An exposed patch of helix and strand poses a mixed chemical problem: a binder has to cover greasy side chains while satisfying the charged and polar groups among them. Here the patch belonged to a plasmid stabilization system protein from Chitinophagaceae, possibly a single domain of it, and the binder was a nanobody. All structures and binding outcomes described here were computed, not measured.

Target sequence: MSFRLDFHEEVAGDYQEAYTFYENAKGGLGDRFLKMVRVKLEQIAKNPEAFSQKTKSGYREAAIEIFPYIIVYKLYKKKKIVFVNSVIHQKKHPRKRTRK

Starting nanobody, the first running best: QVQLQESGGGLVQAGGSLRLSCAASERYLILYSRGWFRQAPGREREFLAQISPSGKKTYYAESVKDRTTISRDNAKNTVYLEMNNLNADDTGIYFCAAGGGGPATSPSEYDYWGQGTQVTVSS

The predicted pose of the binder on its target:
Amino acid sequence: MSFRLDFHEEVAGDYQEAYTFYENAKGGLGDRFLKMVRVKLEQIAKNPEAFSQKTKSGYREAAIEIFPYIIVYKLYKKKKIVFVNSVIHQKKHPRKRTRK
Amino acid sequence: QVQLQESGGGLVQAGGSLRLSCAASERYLILYSRGWFRQAPGREREFLAQISPSGKKTYYAESVKDRTTISRDNAKNTVYLEMNNLNADDTGIYFCAAGGGGPATSPSEYDYWGQGTQVTVSS
């Protein structure tokens, strides 16, 4: 049974920023990035505990394939919700990977 | 399986307004640009408007730009089209679509399409 995905309101902006960067670097690369994000989100929804918990507050990180980006999310197991907090570059400082 | 569902079509009087909604089944469609197209009988599918994933950038066909507004509510995974001052040339089937993250006016740039909703403008 897949978990429901919910998203922090700024995630669309995170994604759009990265998409624009890759399309500027090479036409079609942004669409490839979109595909890899989608694939990872589907994997998270099917098995949200497959990716390790990184903080005491319960945030988990899943690496997007091919691209140096991660999906930061929190699992609400009783409600069967995966809350996607951010989509960010893997070199971003850990304290800046989550939103308040 | 991605599904897009238009609603809000039907019969509208000339000079009136159109308000369409497009709900998406998959939550990750908030990552996609969304667009609206229409098709009159015997004509090609015509681009009307597009909105970026964040909702901060909008693009309009020149022919409808002064009377059309696209918006989105990512919490509801829904995109809206408002069009004012309708006339008979606005009669057709209205489609919503989802594509990549960048600007796009060609139907070939959109991966997912709704079934369409009929809008008929009476005089």

Residues are numbered sequentially along each chain, without an antibody numbering scheme. Every change was made in the nanobody, whose binding loops are CDR1, CDR2 and CDR3.

The first round tried Tyr28Phe + Tyr32Glu in CDR1, and the variant was predicted to be a far weaker binder than the running best. Tyr28 had rested against the target's Arg38 and hydrogen-bonded to its Glu42, while Tyr32 covered its Leu34. Phenylalanine lacks the hydroxyl for that bond, and glutamate suits a greasy neighbour poorly. No reliable binding mode emerged to show which mattered.

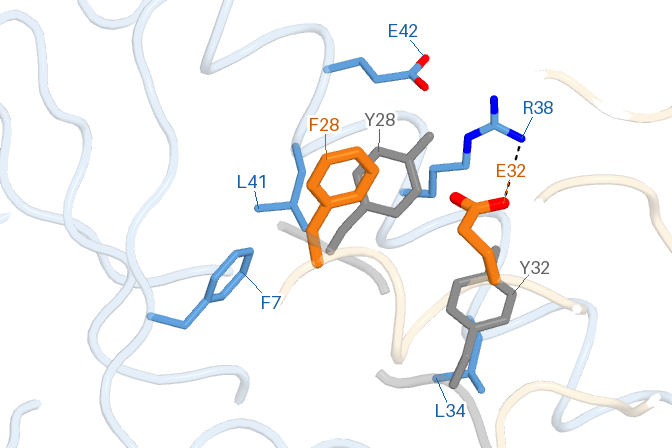
Tyr28Phe + Tyr32Glu near target Leu34, Arg38 and Glu42, with old side chains gray, new ones orange and target residues blue. Throughout, dashed lines are the polar contacts of just the one model drawn; the discussion ignores those that don't recur across predictions.

Round two, Tyr28Phe + Ser54Ala, sent predicted affinity sharply down. Ser54, in CDR2, had hydrogen-bonded to the target's Gln16. Both changes stripped a hydroxyl from a bonding residue, which may explain why the complex could not be modelled with confidence.

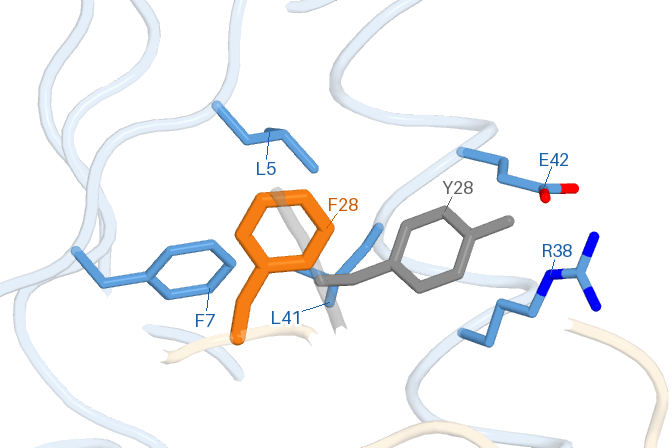
Tyr28Phe beside target Leu5, Arg38 and Glu42.

In round three, Gly102Arg + Ala104Ser in CDR3 roughly matched the running best in the predictions. Arginine only grazed the target's Tyr19, as glycine had, and position 104 found no lasting partner either way. The starting design stayed.

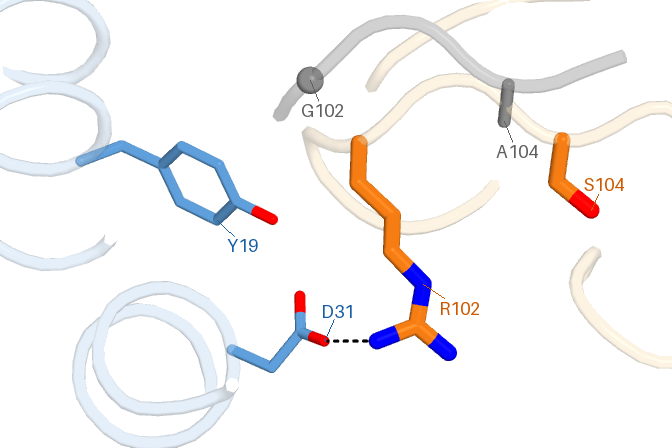
Gly102Arg + Ala104Ser, shown with target Tyr19 and Asp31.

Round four's Tyr28Trp + Ile30Val gave a predicted gain in affinity. Tryptophan gave up the hydrogen bond to the target's Glu42 but lay against its Leu5 as well as Arg38, while valine kept isoleucine's contact with target Phe7. The broader ring plausibly covered more surface, although neither change was tested alone. This became the running best.

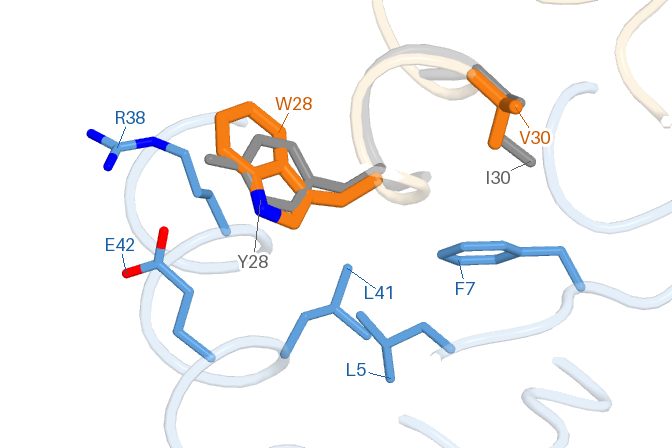
Tyr28Trp + Ile30Val among target Leu5, Phe7, Arg38 and Glu42.

Ser54Ala + Gly102Arg, in round five, was expected to make the nanobody bind much worse, and no dependable pose was found. In the running best, Ser54 now merely brushed the target's Ala12 and Gly13, and Gly102 its Tyr19. Such faint contacts did not explain the loss.

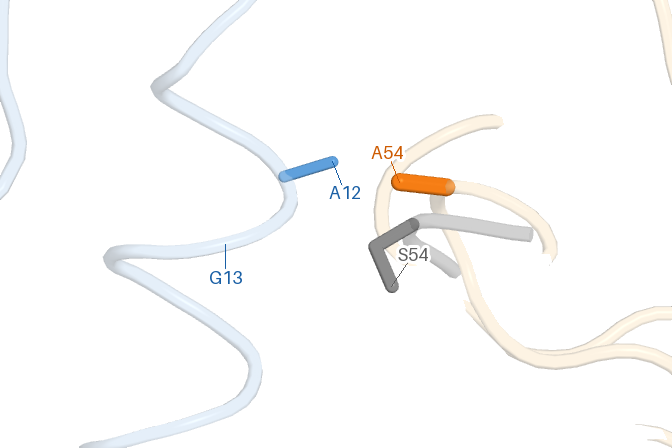
Ser54Ala near target Ala12 and Gly13, with the variant laid onto the earlier pose.

Round six combined Val30Ile + Ser54Ala + Gly102Arg and pushed predicted binding steeply downward. Val30 had sat against the target's Phe7, as isoleucine did originally. Restoring the larger side chain did not rescue the other two changes, and the pose remained uncertain.

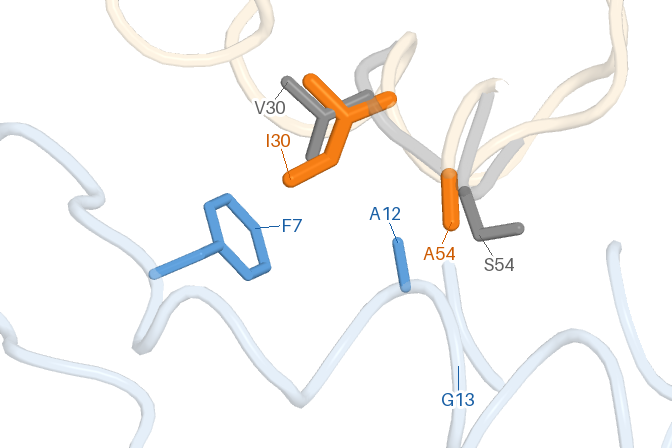
Ser54Ala + Val30Ile near target Phe7, Ala12 and Gly13, overlaid on the earlier pose.

The Pro53Gln + Gly101Leu variant of round seven was probably a much weaker binder, with no trustworthy pose. Pro53 in CDR2 had nestled against the target's Tyr15 and Gln16, and the backbone of Gly101 in CDR3 had hydrogen-bonded to its Tyr19. Losing proline's rigidity or adding leucine's bulk could have disturbed these close approaches.

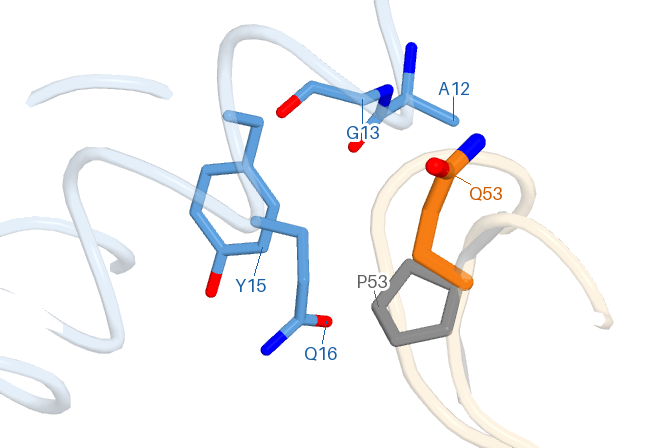
Pro53Gln beside target Tyr15 and Gln16, overlaid on the earlier pose.

With Arg27Tyr + Gly100Tyr in round eight, computed affinity fell a long way. Arg27 in CDR1 had leaned on the target's Leu5, despite the like charge of nearby Arg4. Gly100 in CDR3 had skimmed target Tyr15, Tyr19, Asp31 and Leu34, where a ring may have lacked room. The variant could not be placed reliably.

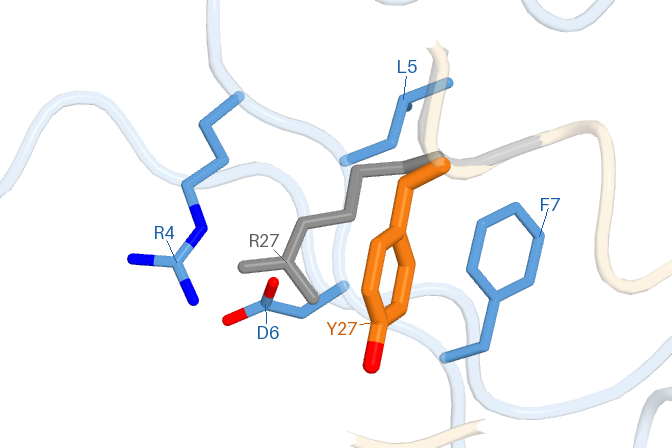
Arg27Tyr by target Arg4, Leu5 and Asp6, overlaid on the earlier pose.

Round nine's Arg27Tyr + Ser54Tyr was predicted to underperform the running best badly, again without a settled pose. Removing the positive charge near the target's Arg4 evidently could not carry either pair. Arginine's flexible chain may suit that strand, or tyrosine at 54 may have crowded target Ala12 and Gly13.

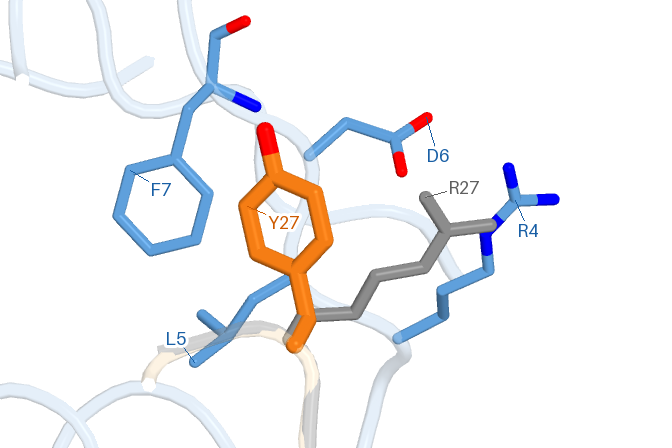
Arg27Tyr with target Arg4, Leu5, Asp6 and Phe7, overlaid on the earlier pose.

Trp28Tyr + Gly102Arg brought a large predicted loss in round ten. It removed the broad ring lying on the target's Leu5 and Arg38 and put a long side chain near its Tyr19. The result was consistent with a preference for tryptophan at 28, but no credible pose confirmed the cause.

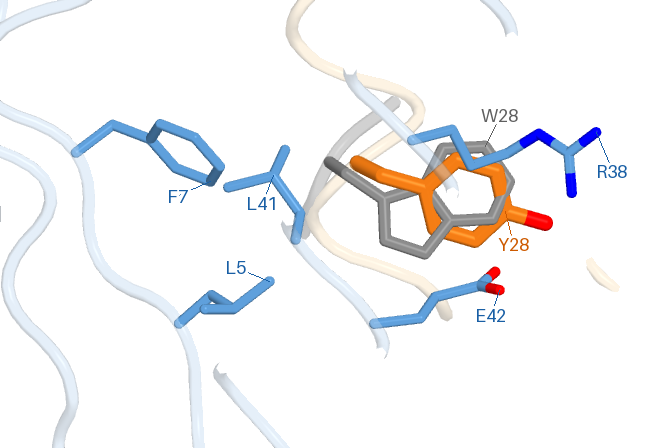
Trp28Tyr near target Leu5, Arg38 and Glu42, overlaid on the earlier pose.

In round eleven, Leu31Phe + Ser54Pro made the nanobody bind far worse in the model, leaving its position unresolved. Leu31 in CDR1 had fitted against the target's Val11 and Tyr15. A rigid ring may not have fitted there, and proline could have distorted CDR2.

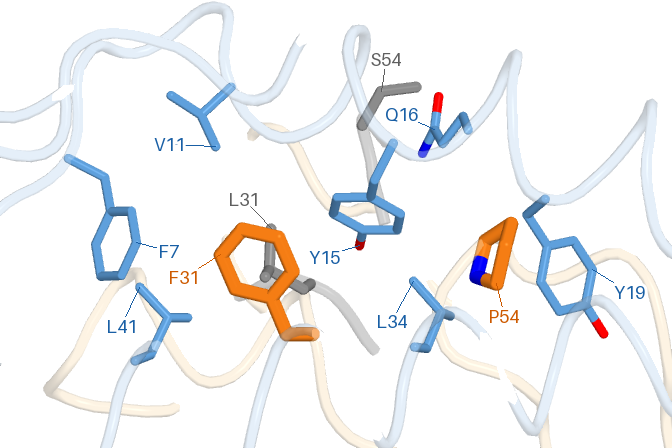
Leu31Phe + Ser54Pro among target Phe7, Val11, Tyr15 and Gln16.

Round twelve's Val30Ile + Ser52Met + Gly102Arg moved predicted binding upward. Ile30 kept the contact with target Phe7, and Met52 in CDR2 touched target Gln16 as lightly as serine had. Arg102, however, now hydrogen-bonded to the target's Tyr19 and formed salt bridges with its Glu23 and Asp31. Elsewhere, Trp28 gained a hydrogen bond to target Glu42, and Leu31 reached target Leu34 and Val37. Arginine suits that acidic patch, but its earlier showings suggest that the benefit depended on the accompanying residues. All three changes were carried forward.

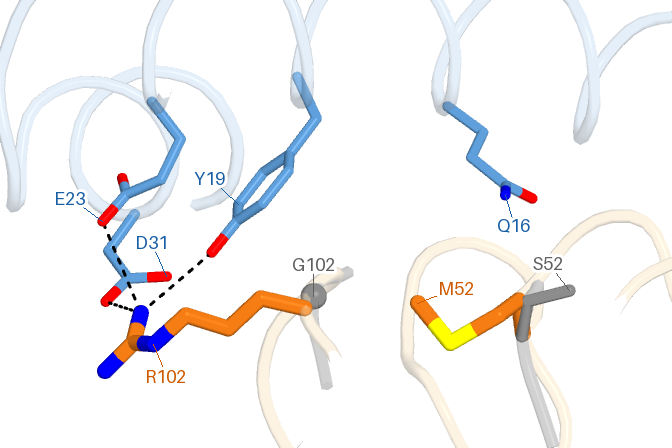
Gly102Arg + Ser52Met with target Gln16, Tyr19, Glu23 and Asp31.

Against this new running best, round thirteen's Trp28Phe + Ser54Leu was probably the weaker binder by a wide margin. Phenylalanine kept the target's Arg38 but lost both packing and hydrogen bonding with its Glu42. Ser54 had again been bonded to target Gln16, whereas leucine lay against target Phe7, Val11, Ala12 and Tyr15. Arg27 lost a salt bridge to target Asp6, and Arg102 its links to Tyr19 and Asp31. The new greasy contacts apparently did not repay the polar ones.

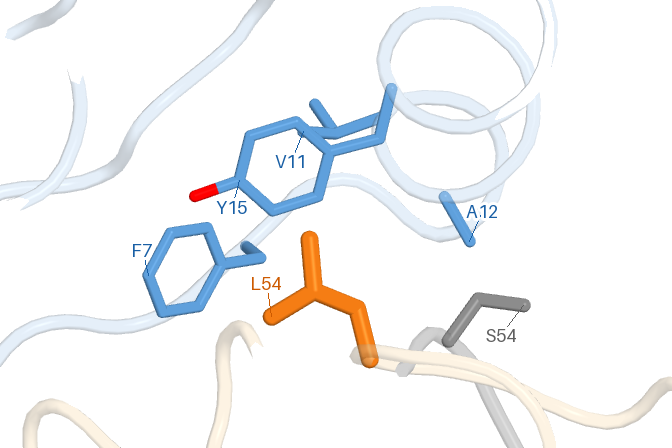
Ser54Leu among target Phe7, Val11, Ala12 and Tyr15, with the old binder laid onto the new pose.

Predicted affinity dropped sharply for Ser54Val + Gly100Leu + Arg102Tyr in round fourteen, and no firm pose emerged. The set removed the hydroxyl facing target Gln16, added bulk near target Tyr19 and Leu34, and erased the charge paired with target Glu23 and Asp31. Any of these could have been responsible.

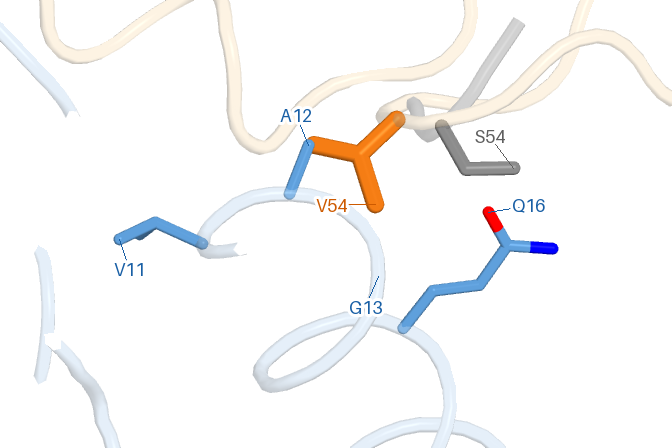
Ser54Val near target Ala12, Gly13 and Gln16, overlaid on the earlier pose.

Round fifteen's Leu31Val + Lys57Leu fell far short of the running best in the predictions and gave no convincing complex. Leu31 had been surrounded by the target's Tyr15, Leu34, Val37, Arg38 and Leu41, while Lys57 in CDR2 scarcely reached its Gln16. The shorter valine may have left that largely hydrophobic pocket underfilled.

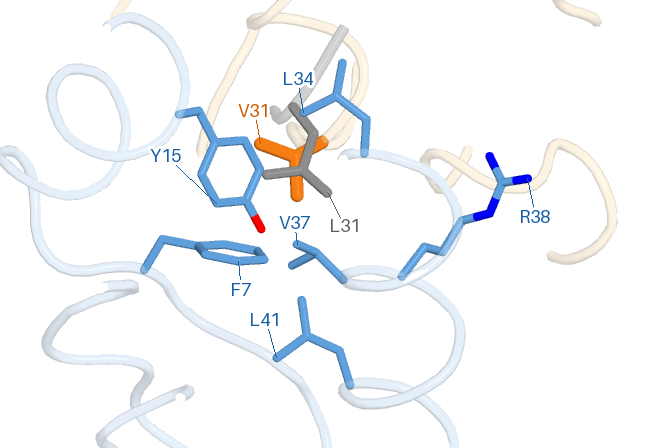
Leu31Val among target Tyr15, Leu34, Val37, Arg38 and Leu41.

Leu31Ile + Met52Thr led to a heavy predicted loss in round sixteen, with the pose in doubt. Isoleucine matches leucine's size but branches nearer the backbone, so shape may have mattered in the pocket. Met52's slight contact with target Gln16 explained little, although its replacement could also have contributed.

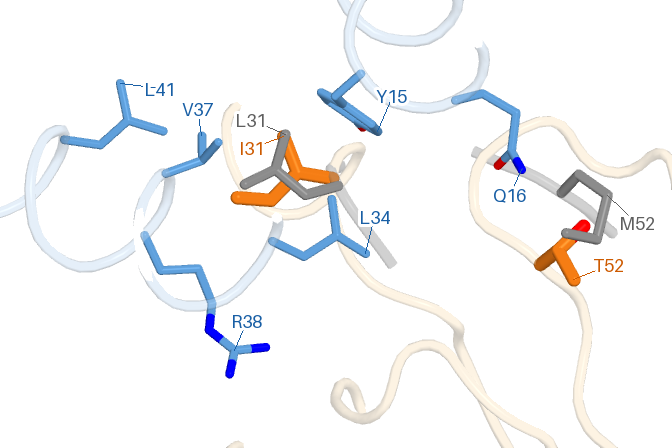
Leu31Ile + Met52Thr with target Tyr15, Gln16, Leu34 and Val37.

In round seventeen, Leu29Phe + Gly101Ala was predicted to make the nanobody bind much better. Ala101 kept the backbone hydrogen bond to the target's Tyr19, added one to its Gln16, and packed against Tyr19. A methyl group may have filled a gap too small for leucine. Position 29 in CDR1 had no stable target contact before or after, but an indirect contribution remained possible. The gain came even though Arg27 parted from target Asp6, Leu31 from Leu34, and Arg102 from Glu23. This variant became the running best.

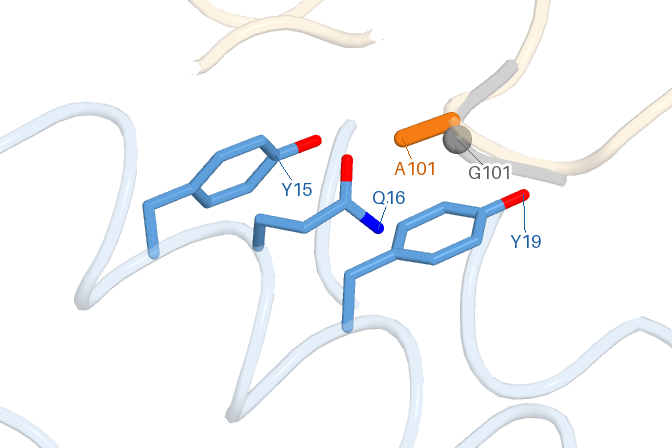
Gly101Ala beside target Tyr15, Gln16 and Tyr19.

Round eighteen's Leu31Thr + Tyr112Phe drove predicted binding far downward, and no reliable pose was found. Leu31 had packed against the target's Tyr15, Val37, Arg38 and Leu41, with a backbone hydrogen bond to Tyr15. Threonine is shorter and more polar, while phenylalanine at 112 in CDR3 lacks the hydroxyl for tyrosine's bond to target Arg38. Either could have hurt.

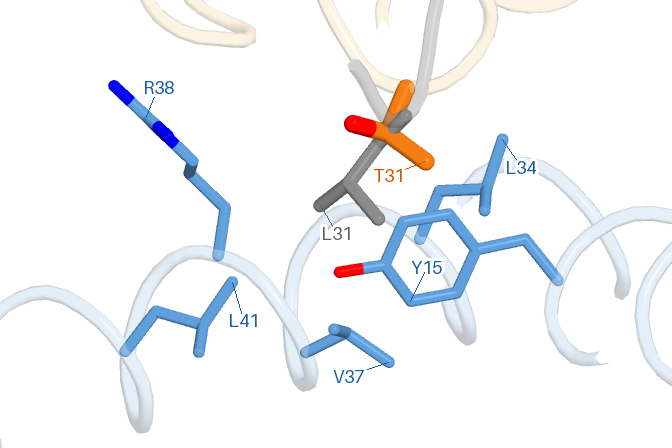
Leu31Thr among target Tyr15, Val37, Arg38 and Leu41.

The best design overall came from round seventeen and differed from the start by Tyr28Trp + Leu29Phe + Ser52Met + Gly101Ala + Gly102Arg. It was predicted to bind far better than the starting nanobody, with a confidently modelled interface.

Final sequence: QVQLQESGGGLVQAGGSLRLSCAASERWFILYSRGWFRQAPGREREFLAQIMPSGKKTYYAESVKDRTTISRDNAKNTVYLEMNNLNADDTGIYFCAAGGARPATSPSEYDYWGQGTQVTVSS

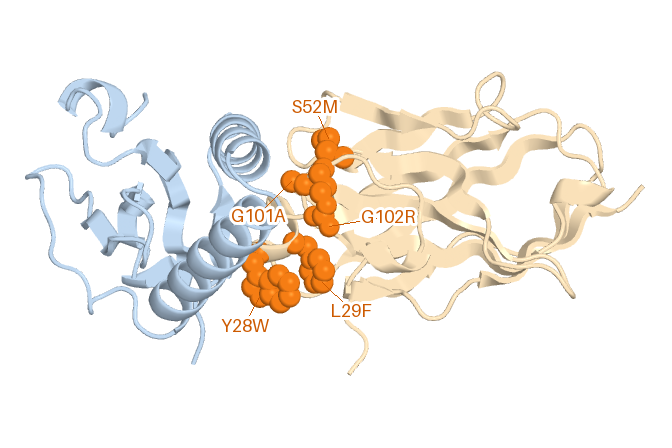
The whole final complex, with the target pale blue, the binder pale orange and side chains that differ from the start as orange spheres.

For this target, the predictions favor a hydrophobic CDR1 core edged with hydrogen bonds. That means leucine at binder position 31 for the pocket between target Tyr15, Val37 and Leu41, tryptophan at 28 against target Arg38 and Glu42, and isoleucine or valine at 30 on target Phe7. Binder Arg27 follows the strand at target Leu5, while Tyr32 and Tyr112 offer hydrogen bonds to target Arg38. Along the target's Tyr15, Gln16 and Tyr19, the predictions favor Met52, Pro53 and a small alanine at 101, with Arg102 reaching the acidic Asp31.

They argue against phenylalanine at 28, tyrosine at 27, bulk at 100, and any tested replacement for Leu31 or Ser54, even though Ser54's contacts came and went. Because changes always came in groups, these preferences are inferences, firmest where a position gave the same result with different partners.